Editing a nanobody against a Rieske domain

The target is a Rieske domain-containing protein from the FCB group of bacteria, or possibly one domain of it: MFCYAPCRHSDGVGMGRWIRVAKAYDIPAGEQATVDAEGTPIAIFNIDGVYHAISDICIHLGASLGEGWLDDHLIICPWHGWRFDVRTGASDFSDQVCIKRYEVAVKETELYVHL

The starting binder is a nanobody, numbered sequentially along its chain rather than by an antibody scheme: EVQLVESGGGLVQPGGSLRLSCAASGRTFNILSMAWFRQAPGQEREFVAGIDWRKGRTLYADSVRGRFTNSRDNSKNTLYLQMNSLRAEDTAVYYCAAIVGRSGDSSEVHVGKTYWGQGTLVTVSS

This is the structural model for those sequences.
Amino acid sequence: MFCYAPCRHSDGVGMGRWIRVAKAYDIPAGEQATVDAEGTPIAIFNIDGVYHAISDICIHLGASLGEGWLDDHLIICPWHGWRFDVRTGASDFSDQVCIKRYEVAVKETELYVHL
Amino acid sequence: EVQLVESGGGLVQPGGSLRLSCAASGRTFNILSMAWFRQAPGQEREFVAGIDWRKGRTLYADSVRGRFTNSRDNSKNTLYLQMNSLRAEDTAVYYCAAIVGRSGDSSEVHVGKTYWGQGTLVTVSS
Repeated sequence: MFCYAPCRHSDGVGMGRWIRVAKAYDIPAGEQATVDAEGTPIAIFNIDGVYHAISDICIHLGASLGEGWLDDHLIICPWHGWRFDVRTGASDFSDQVCIKRYEVAVKETELYVHL
Repeated sequence: EVQLVESGGGLVQPGGSLRLSCAASGRTFNILSMAWFRQAPGQEREFVAGIDWRKGRTLYADSVRGRFTNSRDNSKNTLYLQMNSLRAEDTAVYYCAAIVGRSGDSSEVHVGKTYWGQGTLVTVSS
């Protein structure tokens, strides 16, 4: 059974705060990670020095996207091979299926994601 | 660093069989998962079969389920793909991929890196 969500920027009024999730140097260029943002599991990808963050929970029953295979900017879900662009959260097969994207910032030596 | 080298590709008739190998070398002590992908001309690279390295659990794309078998030899850090009942649409370059974790990471961050091989060509043709 597959669940999907429309590709939307659905931050509501009154939402959004920066959560410190890791030291920036813990995720060097070319590496990927799963981190916890106050109970929200987040996959982070450092591609050529630029951090991208998406929900770690694949819509396929909670598979971890941070443990999937990264092909350029596409993260491939380890359960069924669905591909998502880590920069946008969009799937490459449907404009109606995406993973939530989070803003990432580096401040001093710390990584933050905006929930 | 980790290097992945695929082998075993070739020309085969429809209905035939091939066995692919992917040897992993380098810093391979913490392989988390490995997988086969393939790319036909003009198409995106697609998942074929994956294996959780420690538990040996396998996952297959629907298009290959029942025809392909993923397996591993932990002593050689080698992933295998037995391909039976081959069809013309299985023609592609087959790539091995691995996600390798950093040993000893703290509980704060679970870090890994994806590695890709160079590919091996499988041609299924009469």

The site spans the target's strand residues Arg20 to Ala22 and Gly30 to Asp36, helical Asp26, the stretch from Glu67 to Asp71, and the loop around Trp79. The binder's CDR3 runs along the strands, while CDR1, CDR3 and framework residues surround target Trp69. All structures and outcomes here come from computation, and none from experiment. Each round edits the best design so far, the incumbent, and is compared with it.

The first round changes Ser33 to Val in CDR1, where the serine grazes target Trp69. The calculation strongly disfavors it. No reliable binding mode emerges, so the cause is uncertain, though a branched, nonpolar side chain may fit poorly here.

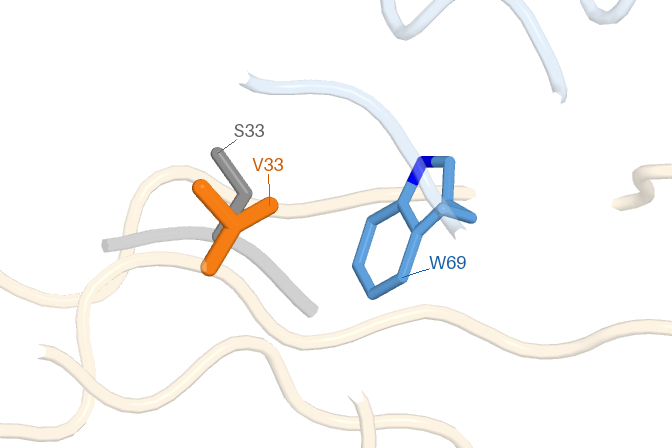
Ser33 to Val beside target Trp69, with the old side chain gray, the new one orange and target residues blue. These views use one predicted model apiece and draw its polar contacts as dashes; the text counts only contacts that most of the models share.

Round two changes Lys113 to Asp in CDR3. The lysine lies against target Glu31. The result is a large predicted loss, with no dependable model of the complex. Replacing a positive charge with a negative one beside a glutamate plausibly causes repulsion.

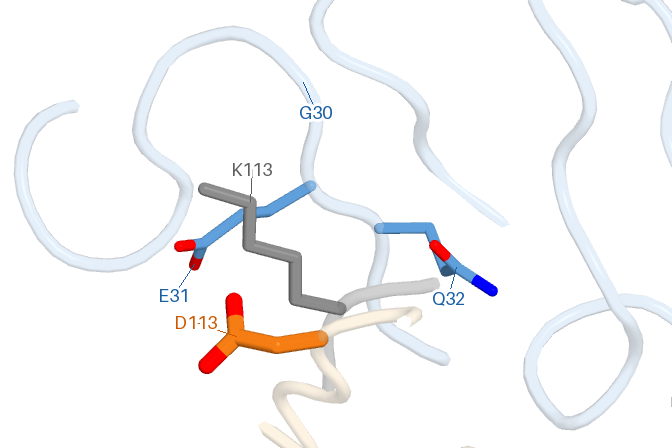
Lys113 to Asp, with target Gly30, Glu31 and Gln32.

In round three, Ala97 to Phe enlarges a CDR3 residue that rests on target Trp69. This is heavily disfavored, and the binder cannot be placed with confidence. A phenyl ring probably needs more room than the alanine's position allows.

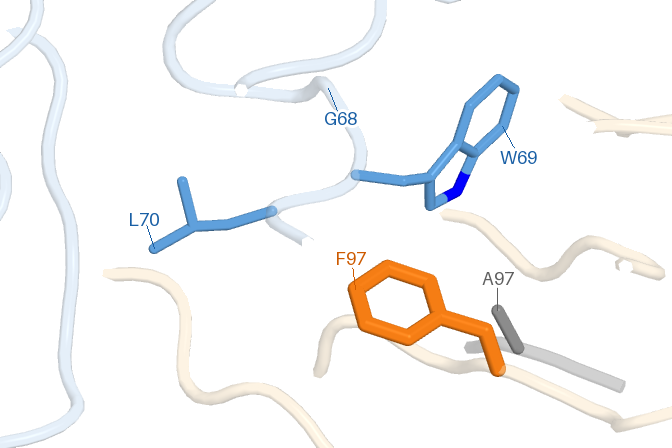
Ala97 to Phe, with target Gly68, Trp69 and Leu70.

Round four combines Val111 to Phe and Thr114 to Val in CDR3. The valine touches target Glu31; the threonine packs against Trp69 and Leu70 and hydrogen-bonds to Gln32 and the Leu70 backbone. The predicted loss is large, and the complex is left uncertain. Added bulk at 111 or the missing hydroxyl at 114 could each be responsible.

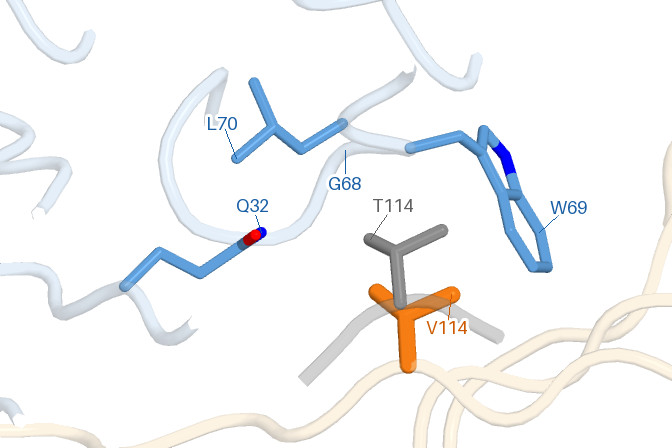
Thr114 to Val, with target Gln32, Gly68, Trp69 and Leu70.

Round five changes Lys113 to Gln, revisiting the residue against target Glu31. The calculation disfavors it by a wide margin, although the glutamine contacts both Gly30 and Glu31. Since neutral and acidic replacements both fare badly, the positive charge seems to matter, even without a modelled salt bridge.

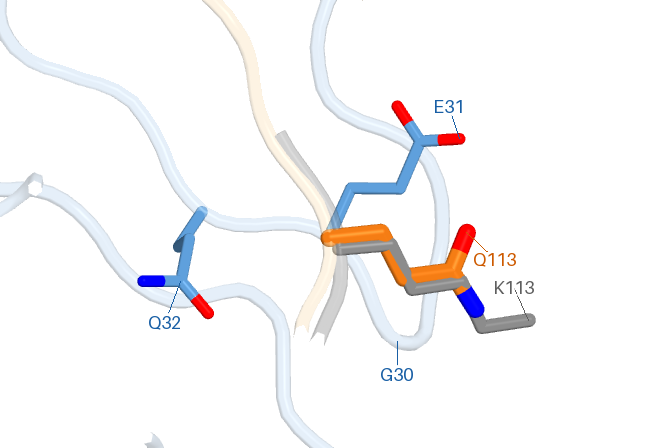
Lys113 to Gln, with target Gly30, Glu31 and Gln32.

Round six tries Ala97 to Asp, again at the contact with target Trp69. A large predicted loss follows, without a trustworthy structure. Burying a carboxylate is costly, and together with the phenylalanine result this suggests a position suited to something small and nonpolar.

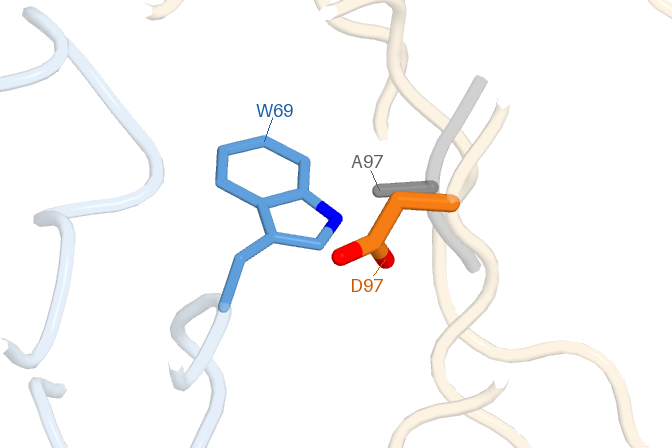
Ala97 to Asp beside target Trp69.

In round seven, Asp105 to Lys reverses the charge of a CDR3 residue with no persistent target contact. The edit is favored and joins the incumbent. The lysine only brushes target Asp26, and binder Val109 loses its contact with Ala22, so the gain probably reflects better electrostatics near an acidic patch rather than packing.

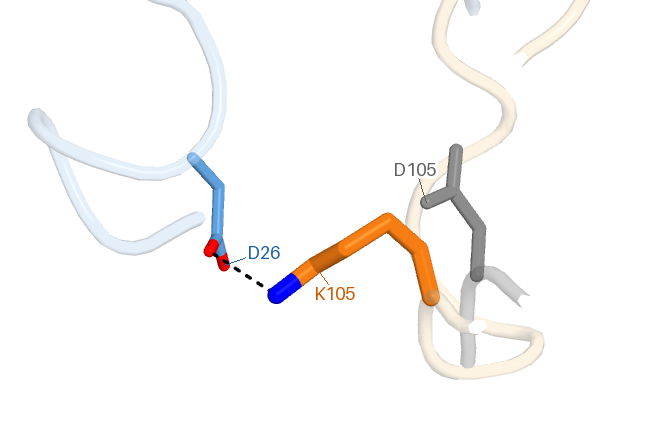
Asp105 to Lys near target Asp26.

Round eight pairs Ala35 to Leu in CDR1 with Gly50 to Asp in CDR2. The alanine sits against target Trp69, which the glycine just reaches. The pair is strongly disfavored and yields no credible complex. Either could crowd the tryptophan, and the aspartate also brings charge to a largely nonpolar contact.

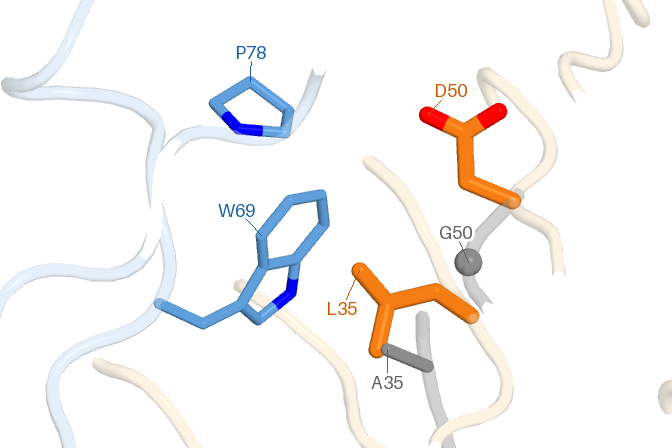
Ala35 to Leu and Gly50 to Asp, with target Trp69 and Pro78.

Round nine changes Leu59 to Glu in CDR2, where the leucine leans on target Trp79. The prediction is essentially unchanged, and the incumbent stays. Glutamate keeps the contact, perhaps through its methylene groups, although hydrogen bonds from binder Arg102 to the target's Asp26 backbone and from binder Thr114 to target Gln32 disappear.

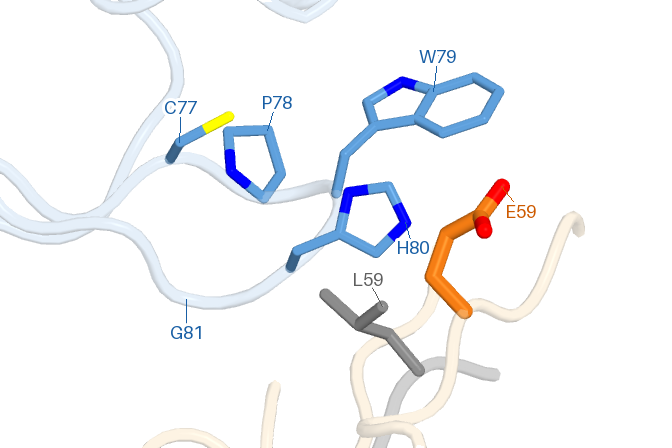
Leu59 to Glu, with target Cys77 through Gly81.

Round ten makes Gly50 to Val alone, at the edge of target Trp69. This is a clear predicted loss. Valine packs against the tryptophan, but binder Ser33 and Ile99 no longer do, while Trp116 gains a contact with target Ile76. The added side chain seems to disturb the existing fit around the ring.

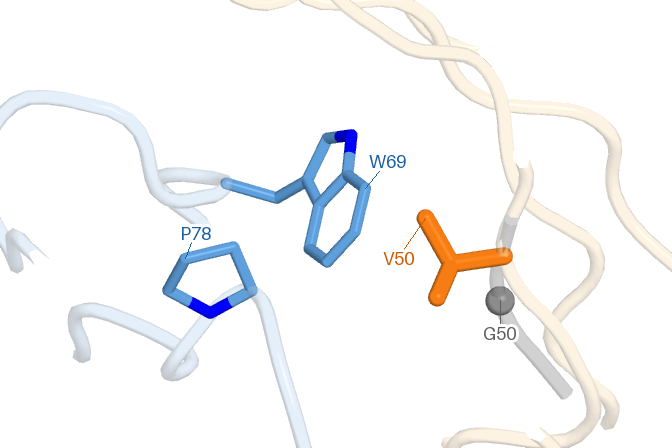
Gly50 to Val, with target Trp69 and Pro78.

Round eleven changes Ser33 to Asp; in the incumbent, this serine rests against target Trp69. The calculation is indifferent, and the edit is not kept. Aspartate preserves the contact while others shift, with binder Phe47 leaving Trp69 and binder Glu44 approaching the similarly charged target Asp71. Position 33 may accept small polar residues more readily than valine, though valine was tested on an earlier incumbent.

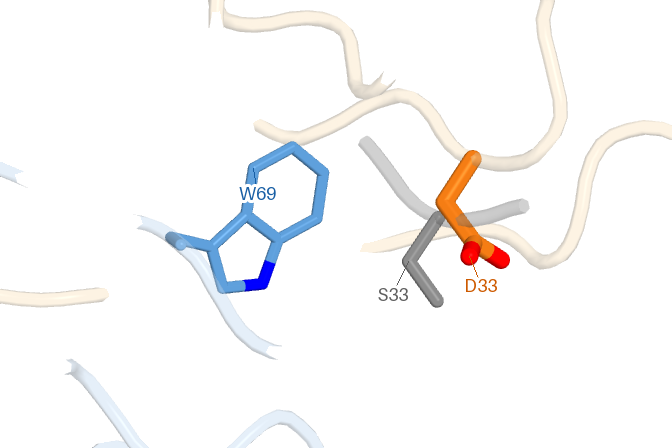
Ser33 to Asp beside target Trp69.

Round twelve combines Ala98 to Tyr and Arg102 to Asp in CDR3. The alanine hardly touches target Trp69, whereas the arginine forms a salt bridge with Glu31 and a hydrogen bond to the Asp26 backbone. The predicted loss is large. Tyrosine finds no lasting contact, and Asp102 puts a negative charge beside Glu31. Binder Arg54 gains a salt bridge with target Glu67, but binder Asp52 also nears that acid. The charge reversal at 102 is a likely cause, though it is not isolated.

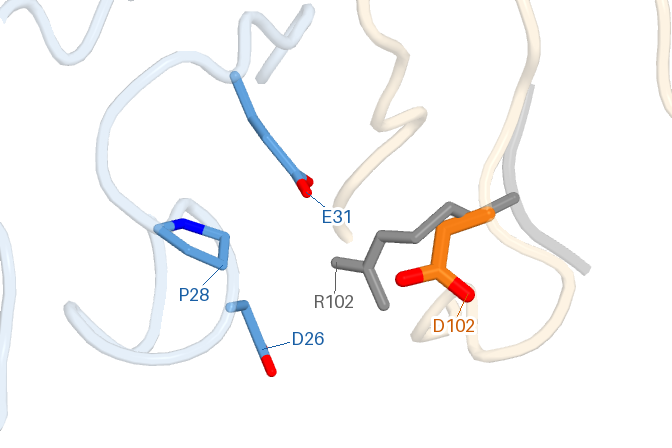
Arg102 to Asp, with target Asp26, Pro28 and Glu31.

Round thirteen changes Gly104 to Ala and Ser106 to Asp, two CDR3 residues without stable target contacts. The calculation favors the pair, and both pass into the incumbent alongside Lys105. Ala104 packs against target Asp26, and Asp106 takes over the salt bridge to Arg20 from binder Glu108, which no longer sits near Asp26. Binder Val109 regains Ala22. The loop may now reach Arg20 with less repulsion, but neither edit can be credited alone.

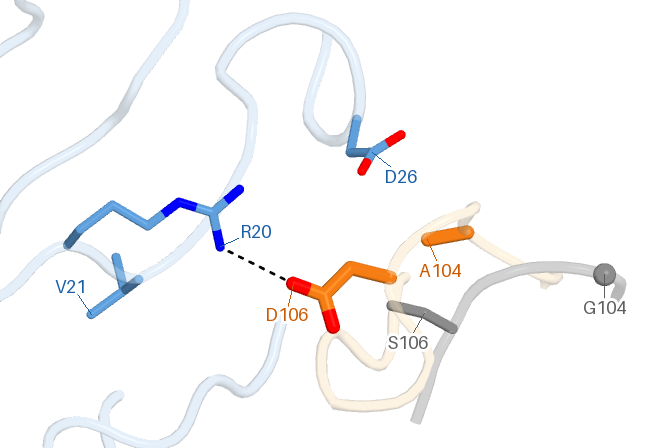
Gly104 to Ala and Ser106 to Asp, with target Arg20, Val21 and Asp26.

Round fourteen makes Glu108 to Lys and Val109 to Asn in CDR3. The glutamate now skims target Thr34, Val35 and Asp36, and the valine contacts Ala22 and Val35. The outcome is about even, so the incumbent stands. Lysine makes no regular contact, while asparagine keeps Val35 and hydrogen-bonds to the Val21 backbone, possibly offsetting lost packing.

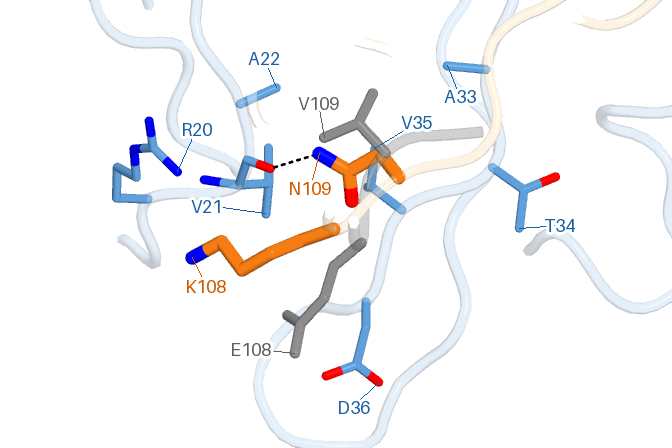
Glu108 to Lys and Val109 to Asn, with target Arg20 to Ala22 and Ala33 to Asp36.

In round fifteen, Ile99 to Tyr alters a CDR3 residue touching target Gln32, Glu67 and Trp69. There is no appreciable predicted change, and isoleucine is retained. Tyrosine trades the Trp69 contact for a hydrogen bond to the Gly66 backbone. Binder Ser33 gains a hydrogen bond to Trp69, while Ala97 loses that ring and Thr114 its bond to Gln32, so the changes appear to cancel.

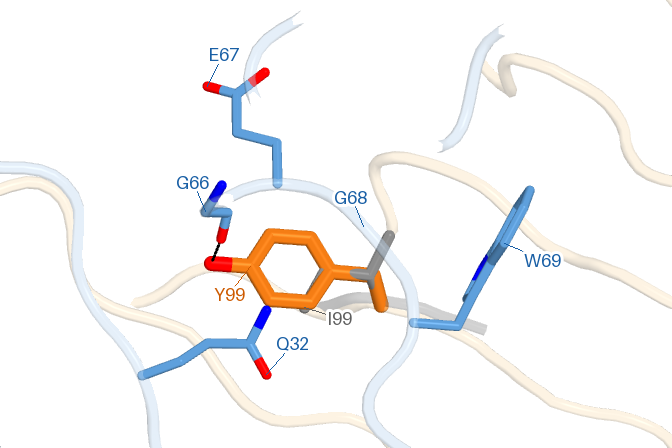
Ile99 to Tyr, with target Gln32 and Gly66 through Trp69.

Round sixteen pairs Gly50 to Ser with Arg57 to Tyr in CDR2. The glycine borders target Trp69, and the arginine lies on Trp79. The calculation strongly disfavors the combination. Serine contacts Trp69 and hydrogen-bonds to the Pro78 backbone, but tyrosine loses Trp79. Binder Ser33 again leaves Trp69, and the contacts of Ala104 and Asp106 vanish. Crowding at 50 would echo the valine result, although losing the arginine may matter as much.

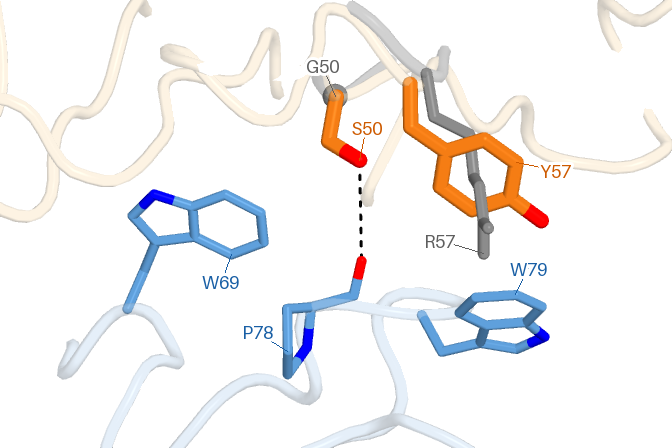
Gly50 to Ser and Arg57 to Tyr, with target Trp69, Pro78 and Trp79.

The best design is the incumbent from round thirteen, carrying Gly104 to Ala, Asp105 to Lys and Ser106 to Asp. Its interface is confidently modelled and shows a large predicted gain over the start: EVQLVESGGGLVQPGGSLRLSCAASGRTFNILSMAWFRQAPGQEREFVAGIDWRKGRTLYADSVRGRFTNSRDNSKNTLYLQMNSLRAEDTAVYYCAAIVGRSAKDSEVHVGKTYWGQGTLVTVSS

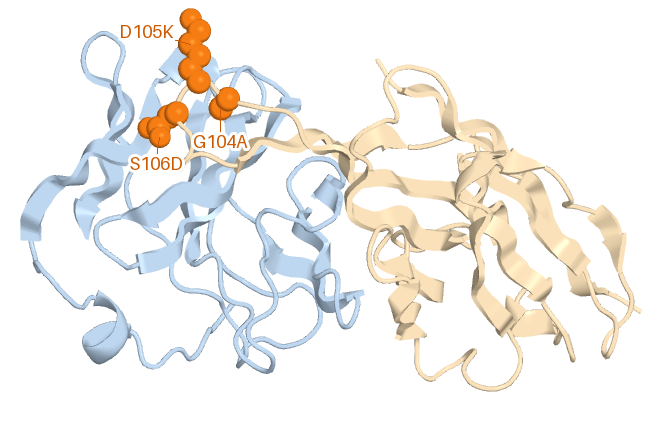
The final complex, with the target pale blue, the binder pale orange and the side chains that differ from the start as orange spheres.

The predictions favor a binder that encloses target Trp69 without crowding it: small residues at binder positions 35 and 97, glycine at 50 and a small polar residue at 33, beside Phe37 and Phe47. Along the target strand, the favored design keeps backbone hydrogen bonds from His110 and Gly112, with Thr114 bonding to target Gln32 and Leu70. Its Arg45 pairs with target Asp71, and its Arg57 lies on Trp79, though neither is tested alone.

Around target Glu31 and Asp26, the predictions favor positive side chains at binder positions 102, 105 and 113, with Ala104 and an acidic residue at 106 to meet target Arg20. Positions 59, 99, 108 and 109 tolerate the replacements tried. What the calculation disfavors is added bulk at 50 or 97, valine at 33, buried charge against Trp69, and the removal of positive charge beside Glu31.